The starting design is an antibody Fv against a T9SS type A sorting domain-containing protein from Phnomibacter ginsenosidimutans.

Target: MFVLNCMLATGQQITYSIADAAGRILMTNKQAVQQGMSQVSVDVSRMPAGILYLQIQTQDGQRTVQKLMKQ

Starting design: VH: EVQLVESGGGLVKPGGSLRLSCAASGFTISNDAFNWVRQAPGKGLEWVGRIMSKAFGSPTDYAAPVKGRFTISRDDSKNTLYLQMNSLKSEDTAVYYCTTDGRPEDEPSARDYWGQGTLVTVSS VL: QSVLTQPPSVSGAPGQRVTISCTGSSSNIGYSYYVYWYQQLPGTAPKLIIYGNNKRPSGVPDRFSASKSGPSASLAITGLQAEDEADYYCQSGGNSPSTAIVFGTGTKVTVL

Backbone model:
């Protein structure tokens, strides 16, 4: 389980994607998140071990990429 | 009608340089990650490197034998990927494939696209 | 060292079952890493036939199946047909950017 802390100026839908080291998309999900501070739980239990890339995109066009190491 | 077409292969002397192209049609290359994979004559498949999609910031990674000599890039305006190969060695002789195997976001089956390959021969 | 070892060749008569092993280490296919299988017909580019350890893309016959257990993976072809004569490669990830993708050594399947 991976938890993202989000601070959003408006309630909006976010899209997040997880890719492996080869760039293969392993999952994509859309989630409605309320204005302000929120936590988004990302279930990685079925993902392969190794390097994962997490990309988050908000409806207002902000984009964040994180590199994760899953055991 | 998804298609990847590699070009730019040929004969080059050791120490030389060559740039391979991978032209895509039927889809937009910025939305996918791409890998270069090579296969020496009569040998197995060997990963060369990868460029991530634009959504992931396009980071590149390379296999150890080519790191520092090879560079992957893309030109979104031409819908084309490149593999710049410098300081070529005889062990770089191979058919070079570009490939993408990203899955559609709402499709459970894998998608798997490969070009037909372009031959690079490094020989004096 | 990121090596996925496959037998160089296997053979079978039409209609028989053949299996291809793919053995790595705990640092690549040991635990949670996904294993992929590719078929390469003579003179052609590789084609994905198994993804995510045991799943088939659309259009791949159900006589192809695969499994993974610990550091080992296996591809099985039942009802062997002449068109199955090809080279087969397993592929797994590693835990380093320079070993992000590792292919197996390859197995030639011969139909007798």
């Amino acid at each position: 389980m991976f938890v993202l802390n989000c601070m959003l100026a408006t309630g909006q839908q976010i899209t997040y994607s997880i890719a492996d080291a080869a760039g293969r998309i392993l999952m994509t999900n859309k989630q409605a998140v309320q204005q302000g501070m929120s936590q988004v739980s990302v279930d990685v239990s079925r993902m392969p071990a190794g390097i994962l890339y997490l990309q988050i995109q908000t409806q207002d066009g902000q984009r964040t990429v994180q590199k994760l190491m899953k055991q | 009608e998804v298609q990847l077409v590699e070009s730019g292969g040929g004969l080059v002397k050791p120490g030389g340089s060559l740039r391979l192209s991978c032209a895509a049609s039927g889809f937009t290359i910025s939305n996918d990650a791409f890998n270069w994979v090579r296969q020496a004559p009569g040998k197995g498949l060997e990963w060369v490197g990868r460029i991530m999609s634009k959504a992931f910031g396009s980071p590149t990674d390379y296999a150890a034998p080519v790191k520092g000599r090879f560079t992957i890039s893309r030109d979104d305006s031409k819908n084309t990927l490149y593999l710049q190969m410098n300081s070529l060695k005889s062990e770089d002789t191979a058919v070079y494939y570009c490939t993408t195997d990203g899955r559609p976001e709402d499709e459970p089956s894998a998608r798997d696209y490969w070009g037909q390959g372009t031959l690079v021969t490094v020989s004096s | 060292q990121s090596v996925l070892t496959q037998p160089p060749s296997v053979s079978g008569a039409p209609g028989q079952r053949v299996t291809i092993s793919c053995t790595g280490s705990s640092s690549n296919i040991g635990y949670s890493y996904y294993v992929y299988w590719y078929q390469q017909l003579p003179g052609t580019a590789p084609k994905l036939i198994i993804y995510g350890n045991n799943k088939r893309p659309s259009g791949v016959p159900d006589r192809f199946s695969a499994s993974k257990s610990g550091p080992s993976a296996s591809l099985a072809i039942t009802g062997l047909q002449a068109e199955d004569e090809a080279d087969y490669y397993c592929q797994s990830g590693g835990n380093s950017p320079s070993t992000a993708i590792v292919f197996g050594t390859g197995t030639k399947v011969t139909v007798l």

Residues are numbered sequentially along each chain, not by an antibody scheme. All structures and effects on binding are model predictions, not measurements.

The Fv sits across the target's A21–A22 turn and neighboring strands. Heavy-chain N35 and R50 hydrogen-bond to the backbone of that turn, and heavy-chain F56 lies on the sheet. Light-chain CDR-L1 covers the target's R46–G50 loop, while heavy-chain D101 and light-chain Y36, Y38 and Q91 surround target R24.

## Variant 1: heavy-chain F56V, light-chain Y34L/Y36Q

Heavy-chain F56 covers target S17, A19, I25, Y53, L54 and Q55. Light-chain Y34 meets target L26, P48 and the R46 backbone, and light-chain Y36 rests on target R24. Our model suggests that the three mutations hinder recognition. No reliable pose emerges. Lost aromatic surface may be responsible, but no single site can be blamed.

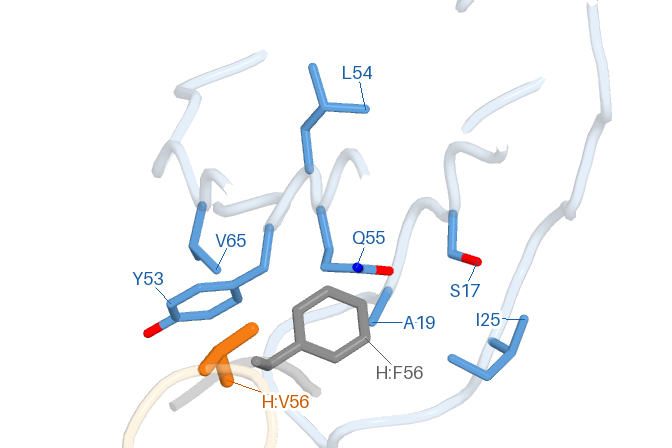
Heavy-chain F56V laid onto the earlier pose near target A19, I25 and Y53, with the old side chain gray, the new one orange and target residues blue. Each close-up shows one of several predicted models, with close polar atoms joined by dashes; the text goes by what most predictions agree on, which may be fewer bonds.

## Variant 2: heavy-chain D101R

Heavy-chain D101 forms a salt bridge with target R24. Predicted binding with D101R worsens. The model cannot place the variant confidently, plausibly because a long, positive side chain crowds and repels the target's arginine.

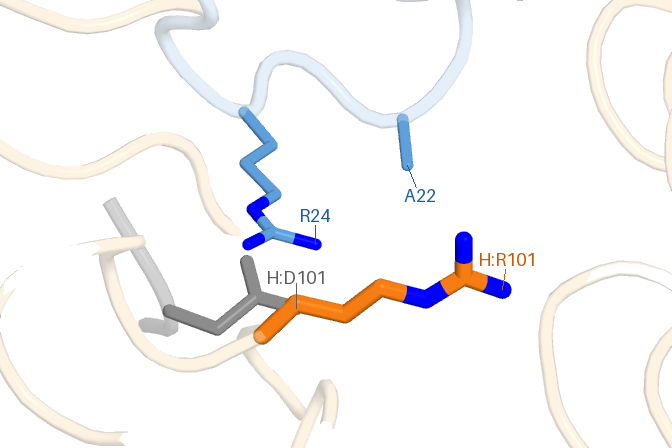
Heavy-chain D101R beside target A22 and R24.

## Variant 3: heavy-chain A55V/R103E

Heavy-chain A55 grazes target Q55, R63 and V65, and heavy-chain R103 grazes target I25. Placed in the working design, A55V/R103E shifts predicted binding unfavorably. The pose becomes uncertain, which such faint original contacts do not explain.

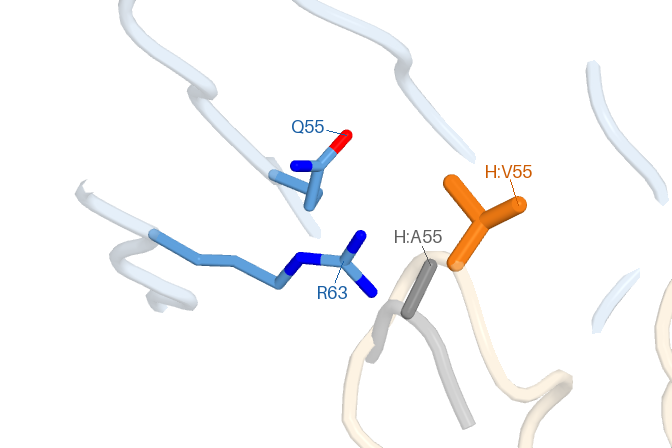
Heavy-chain A55V beside target Q55 and R63.

## Variant 4: light-chain Y34W

Light-chain Y34 lies against target L26 and P48 and hydrogen-bonds to the target R46 backbone. With Y34W, affinity will probably increase greatly. Tryptophan keeps the packing and gives up the hydrogen bond, so its broader ring likely suits this nonpolar patch better. The variant becomes the working design.

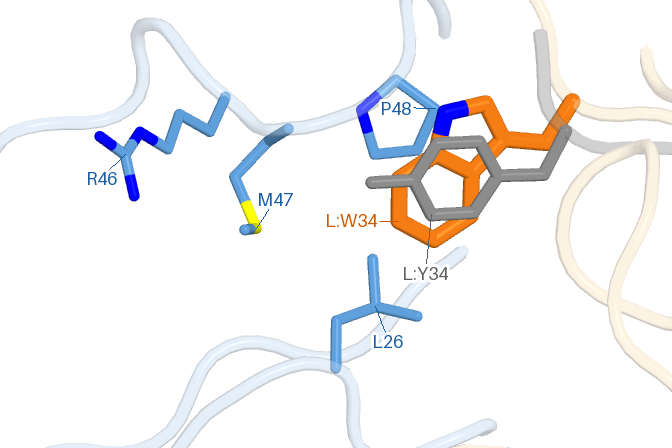
Light-chain Y34W among target L26, R46, M47 and P48.

## Variant 5: heavy-chain P104L

Heavy-chain P104 has no lasting contact with the target. When P104L is examined, computed binding is essentially unaffected. The leucine reaches target R24, and heavy-chain E105 shifts from target T28 to L26, apparently an even trade. The mutation is not kept.

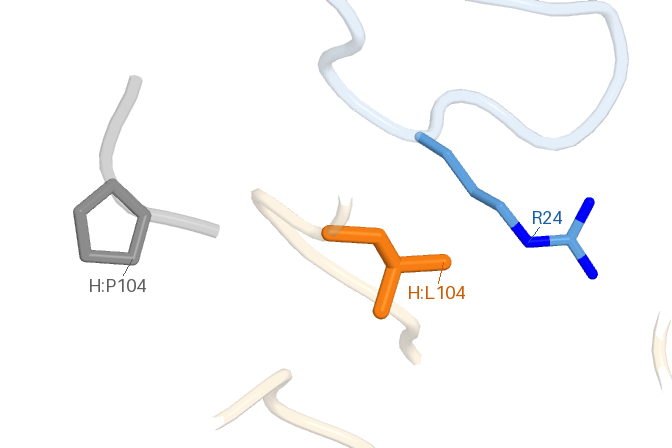
Heavy-chain P104L beside target R24, with the old binder laid onto the new pose.

## Variant 6: heavy-chain A33T/S109A

Heavy-chain A33 sits against target G23, while heavy-chain S109 makes no steady contact. Our model suggests that A33T/S109A hinders recognition. Threonine still meets target G23, but heavy-chain M52 no longer does. A branched side chain may crowd this close approach, although S109A could also contribute.

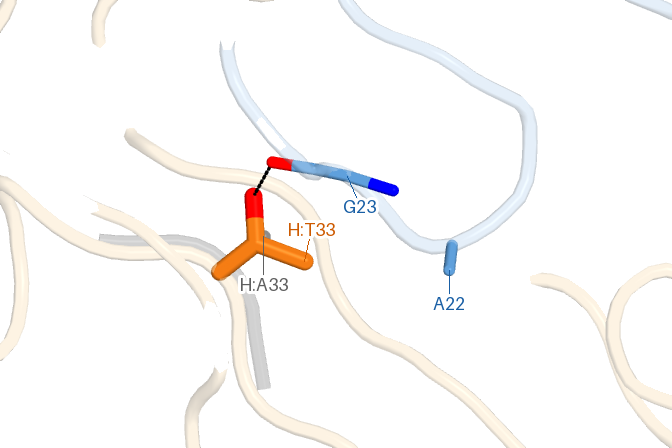
Heavy-chain A33T beside target A22 and G23.

## Variant 7: heavy-chain D101T/S109D, light-chain Y33G

Heavy-chain D101 pairs with target R24, heavy-chain S109 has no steady partner, and light-chain Y33 covers target A49 and G50. Predicted binding with these mutations holds. Heavy-chain T101 still touches target R24, and heavy-chain D112 takes over the salt bridge, perhaps compensating. Light-chain G33 only brushes target A49, and heavy-chain E105 leaves target T28. The working design is unchanged.

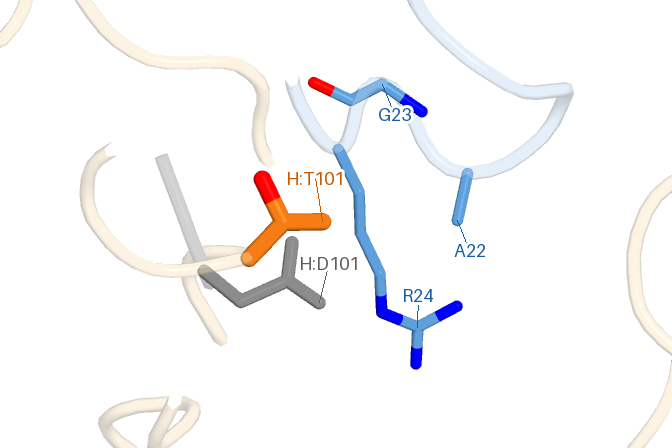
Heavy-chain D101T beside target A22, G23 and R24.

## Variant 8: light-chain Y36K

Light-chain Y36 lies against target R24. Placed in the working design, Y36K shifts predicted binding sharply for the worse. No dependable pose remains. An aromatic ring is a good neighbor for arginine, whereas lysine probably removes that surface and adds repulsion.

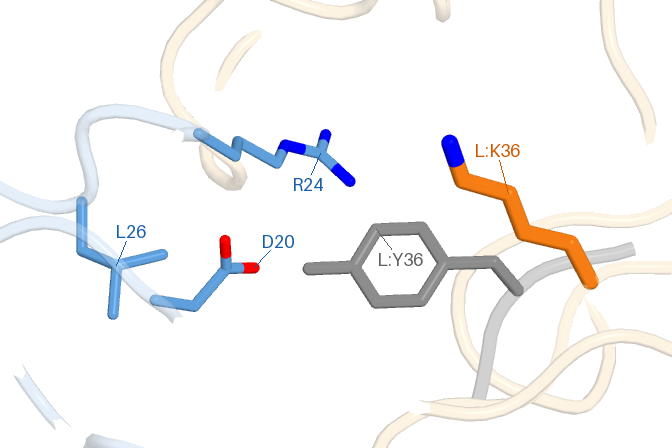
Light-chain Y36K near target D20, R24 and L26.

## Variant 9: heavy-chain A33L/F56W/S109R

Heavy-chain A33 touches target G23, heavy-chain F56 spans the sheet around target I25 and Y53, and heavy-chain S109 lacks a steady contact. With all three enlarged, affinity will probably decrease steeply. The model settles on no pose. Crowding at heavy-chain position 33 or 56 is plausible, but the effects cannot be separated.

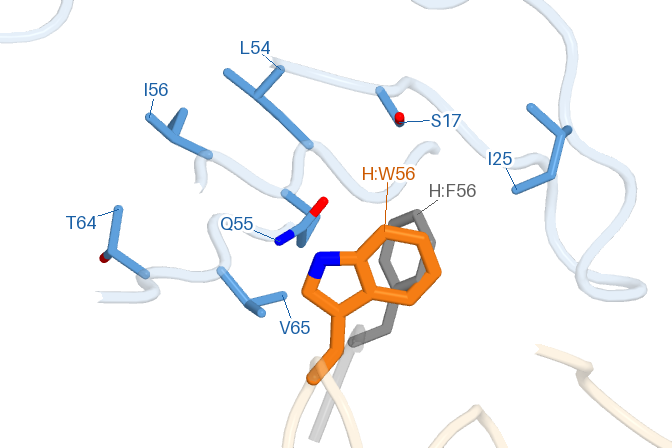
Heavy-chain F56W laid onto the earlier pose near target S17, I25, Q55 and V65.

## Variant 10: heavy-chain G57N/E105R

Heavy-chain G57 skims target V65, and heavy-chain E105 rests on target T28. When G57N/E105R is examined, computed binding is about the same. The asparagine hydrogen-bonds to target R63, while the arginine only grazes target I25 and T28. Gain and loss may cancel, and neither mutation is kept.

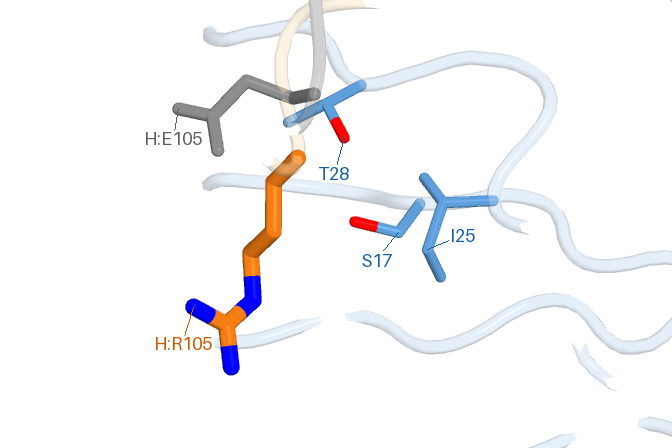
Heavy-chain E105R near target S17, I25 and T28.

## Variant 11: heavy-chain A33L/F56T/S109G

These mutations again replace heavy-chain A33 on target G23, heavy-chain F56 on the sheet and the uncontacted heavy-chain S109. Our model suggests that they severely hinder recognition. The pose is unresolved. A33L is shared with variant 9 and is a reasonable suspect, but both variants also replace the phenylalanine.

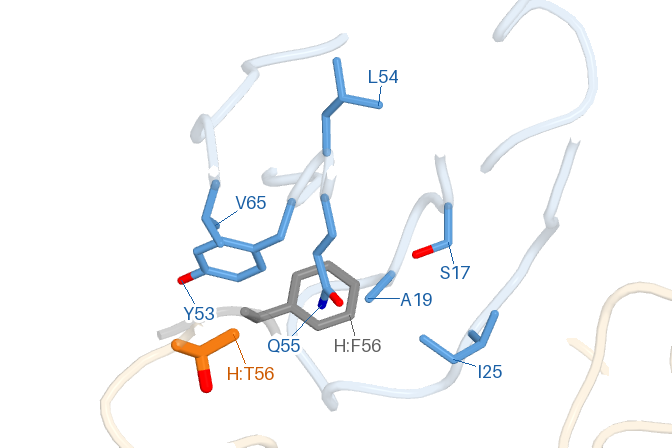
Heavy-chain F56T laid against target A19, I25, Y53 and Q55.

## Variant 12: heavy-chain D101A/P104L

Heavy-chain D101 supplies the salt bridge to target R24, and heavy-chain P104 has no steady contact. Predicted binding with D101A/P104L improves. The alanine meets target G23 and R24, and the leucine meets target R24 and L26. The backbones of heavy-chain G102 and L104 now hydrogen-bond to that of target I25.

P104L alone was neutral, so the gain appears to need D101A, whether by itself or in partnership. A small side chain may let CDR-H3 settle along the target strand, and replacing proline frees a backbone NH for pairing. This variant becomes the working design.

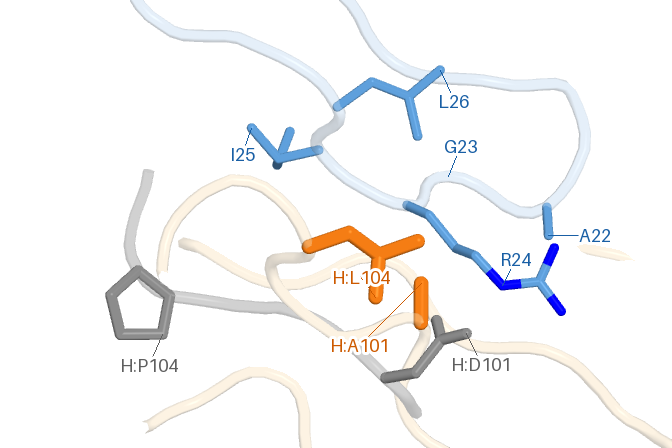
Heavy-chain D101A/P104L along target A22, G23, R24, I25 and L26.

## Variant 13: heavy-chain G102Y, light-chain Y36K

Heavy-chain G102 pairs with the backbone of target I25, and light-chain Y36 flanks target R24. Placed in the working design, these mutations shift predicted binding very unfavorably. No trustworthy pose results. Y36K alone was similarly damaging, so this says little about G102Y.

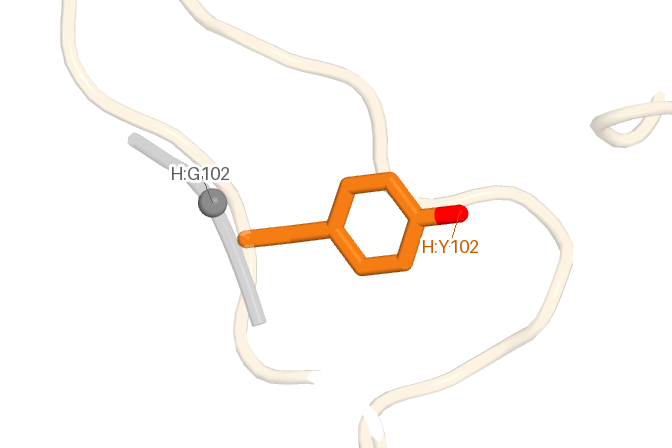
Heavy-chain G102Y laid onto the earlier pose, with no target residue close enough to draw.

## Variant 14: light-chain S32T/Y36S/I101V

Light-chain S32 touches target A49 and shares a backbone hydrogen bond with it. Light-chain Y36 meets target R24, and light-chain I101 meets target A22. With S32T/Y36S/I101V, affinity will probably decrease. The threonine keeps the backbone bond and adds one to target Q71, the serine hydrogen-bonds to target R24, and the valine stays on target A22. Loss of the tyrosine ring is a likely cost, consistent with every other replacement there, though it is not isolated.

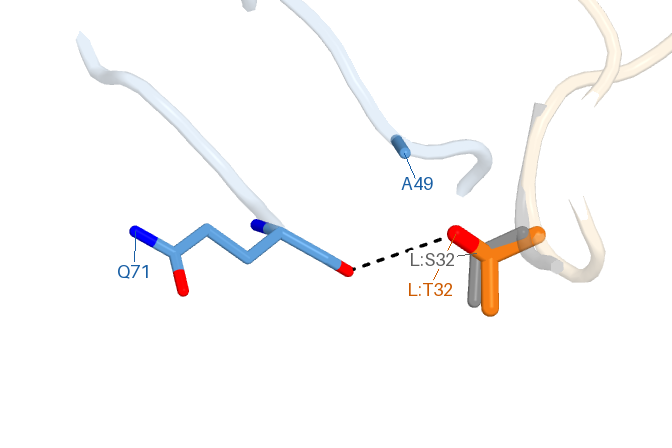
Light-chain S32T beside target A49 and Q71.

## Variant 15: heavy-chain L104F, light-chain N95E/I101V

Heavy-chain L104 touches target R24 and L26 and pairs with the target I25 backbone. Light-chain N95 brushes target M69, and light-chain I101 rests on target A22. When these mutations are examined together, computed binding is enhanced. The phenylalanine keeps target R24 and the backbone bond but loses L26. The glutamate skims target I51 and M69, and the valine remains on target A22. These contacts do not explain the gain. All three mutations enter the working design.

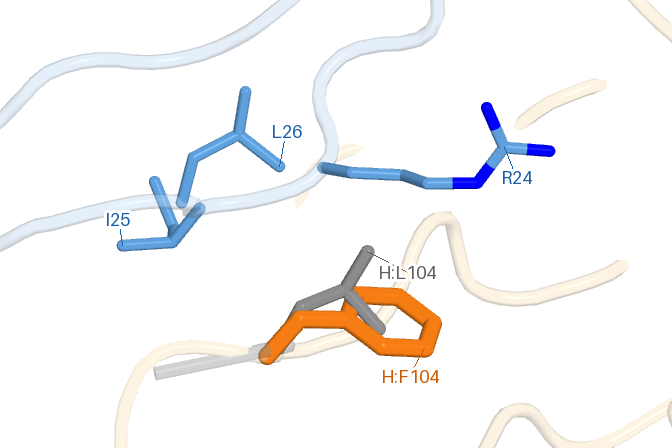
Heavy-chain L104F beside target R24, I25 and L26.

## Variant 16: heavy-chain F104L, light-chain S32G

Heavy-chain F104 lies on target R24 and pairs with the target I25 backbone, while light-chain S32 touches and hydrogen-bonds to target A49. Our model suggests that F104L with S32G does not appreciably affect recognition. Both backbone bonds survive. The leucine regains target L26 as light-chain W34 loses it, and the glycine no longer packs against target A49. Either hydrophobic residue seems acceptable at heavy-chain position 104. The working design is unchanged.

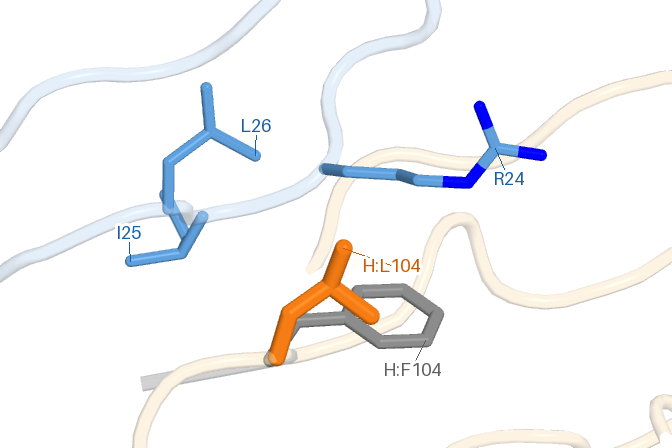
Heavy-chain F104L beside target R24, I25 and L26.

## The final design and what the target favors

The best design is variant 15, which carries heavy-chain D101A/P104F and light-chain Y34W/N95E/I101V. It is predicted to bind far better than the start, with a confidently modelled interface.

Final design: VH: EVQLVESGGGLVKPGGSLRLSCAASGFTISNDAFNWVRQAPGKGLEWVGRIMSKAFGSPTDYAAPVKGRFTISRDDSKNTLYLQMNSLKSEDTAVYYCTTAGRFEDEPSARDYWGQGTLVTVSS VL: QSVLTQPPSVSGAPGQRVTISCTGSSSNIGYSYWVYWYQQLPGTAPKLIIYGNNKRPSGVPDRFSASKSGPSASLAITGLQAEDEADYYCQSGGESPSTAVVFGTGTKVTVL

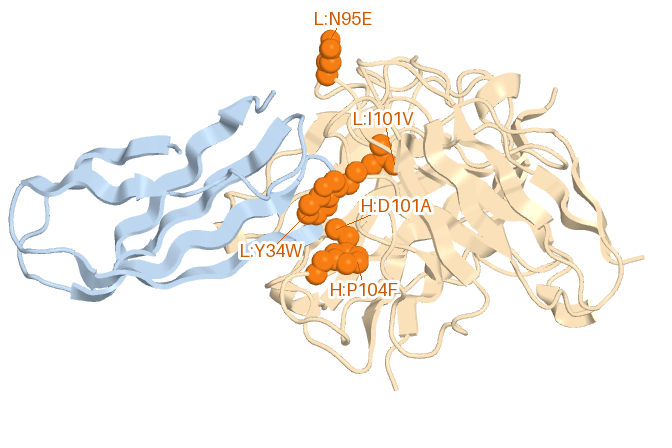
The final complex, with the target pale blue, the binder pale orange and side chains that differ from the start as orange spheres.

The predictions favor aromatic cover on the target's exposed patches. The clearest case is tryptophan at light-chain 34, over target L26, M47 and P48. Tyrosine is favored at light-chain 36 against target R24, which also hydrogen-bonds to light-chain Y38 and Q91. Phenylalanine at heavy-chain 56 appears to suit the sheet around target I25 and Y53, though it was never changed alone.

In CDR-H3, the model prefers alanine at heavy-chain 101 together with leucine or phenylalanine at 104, an arrangement that pairs the loop's backbone with target I25 and does without the original salt bridge. The target's A21–G23 segment is held by backbone hydrogen bonds from heavy-chain N35 and R50 and by the small side chains of heavy-chain A33 and light-chain A100 and V101.

The predictions argue most directly against positive charge beside target R24, at heavy-chain 101 or light-chain 36. Less certainly, they disfavor enlarging heavy-chain A33 or replacing heavy-chain F56.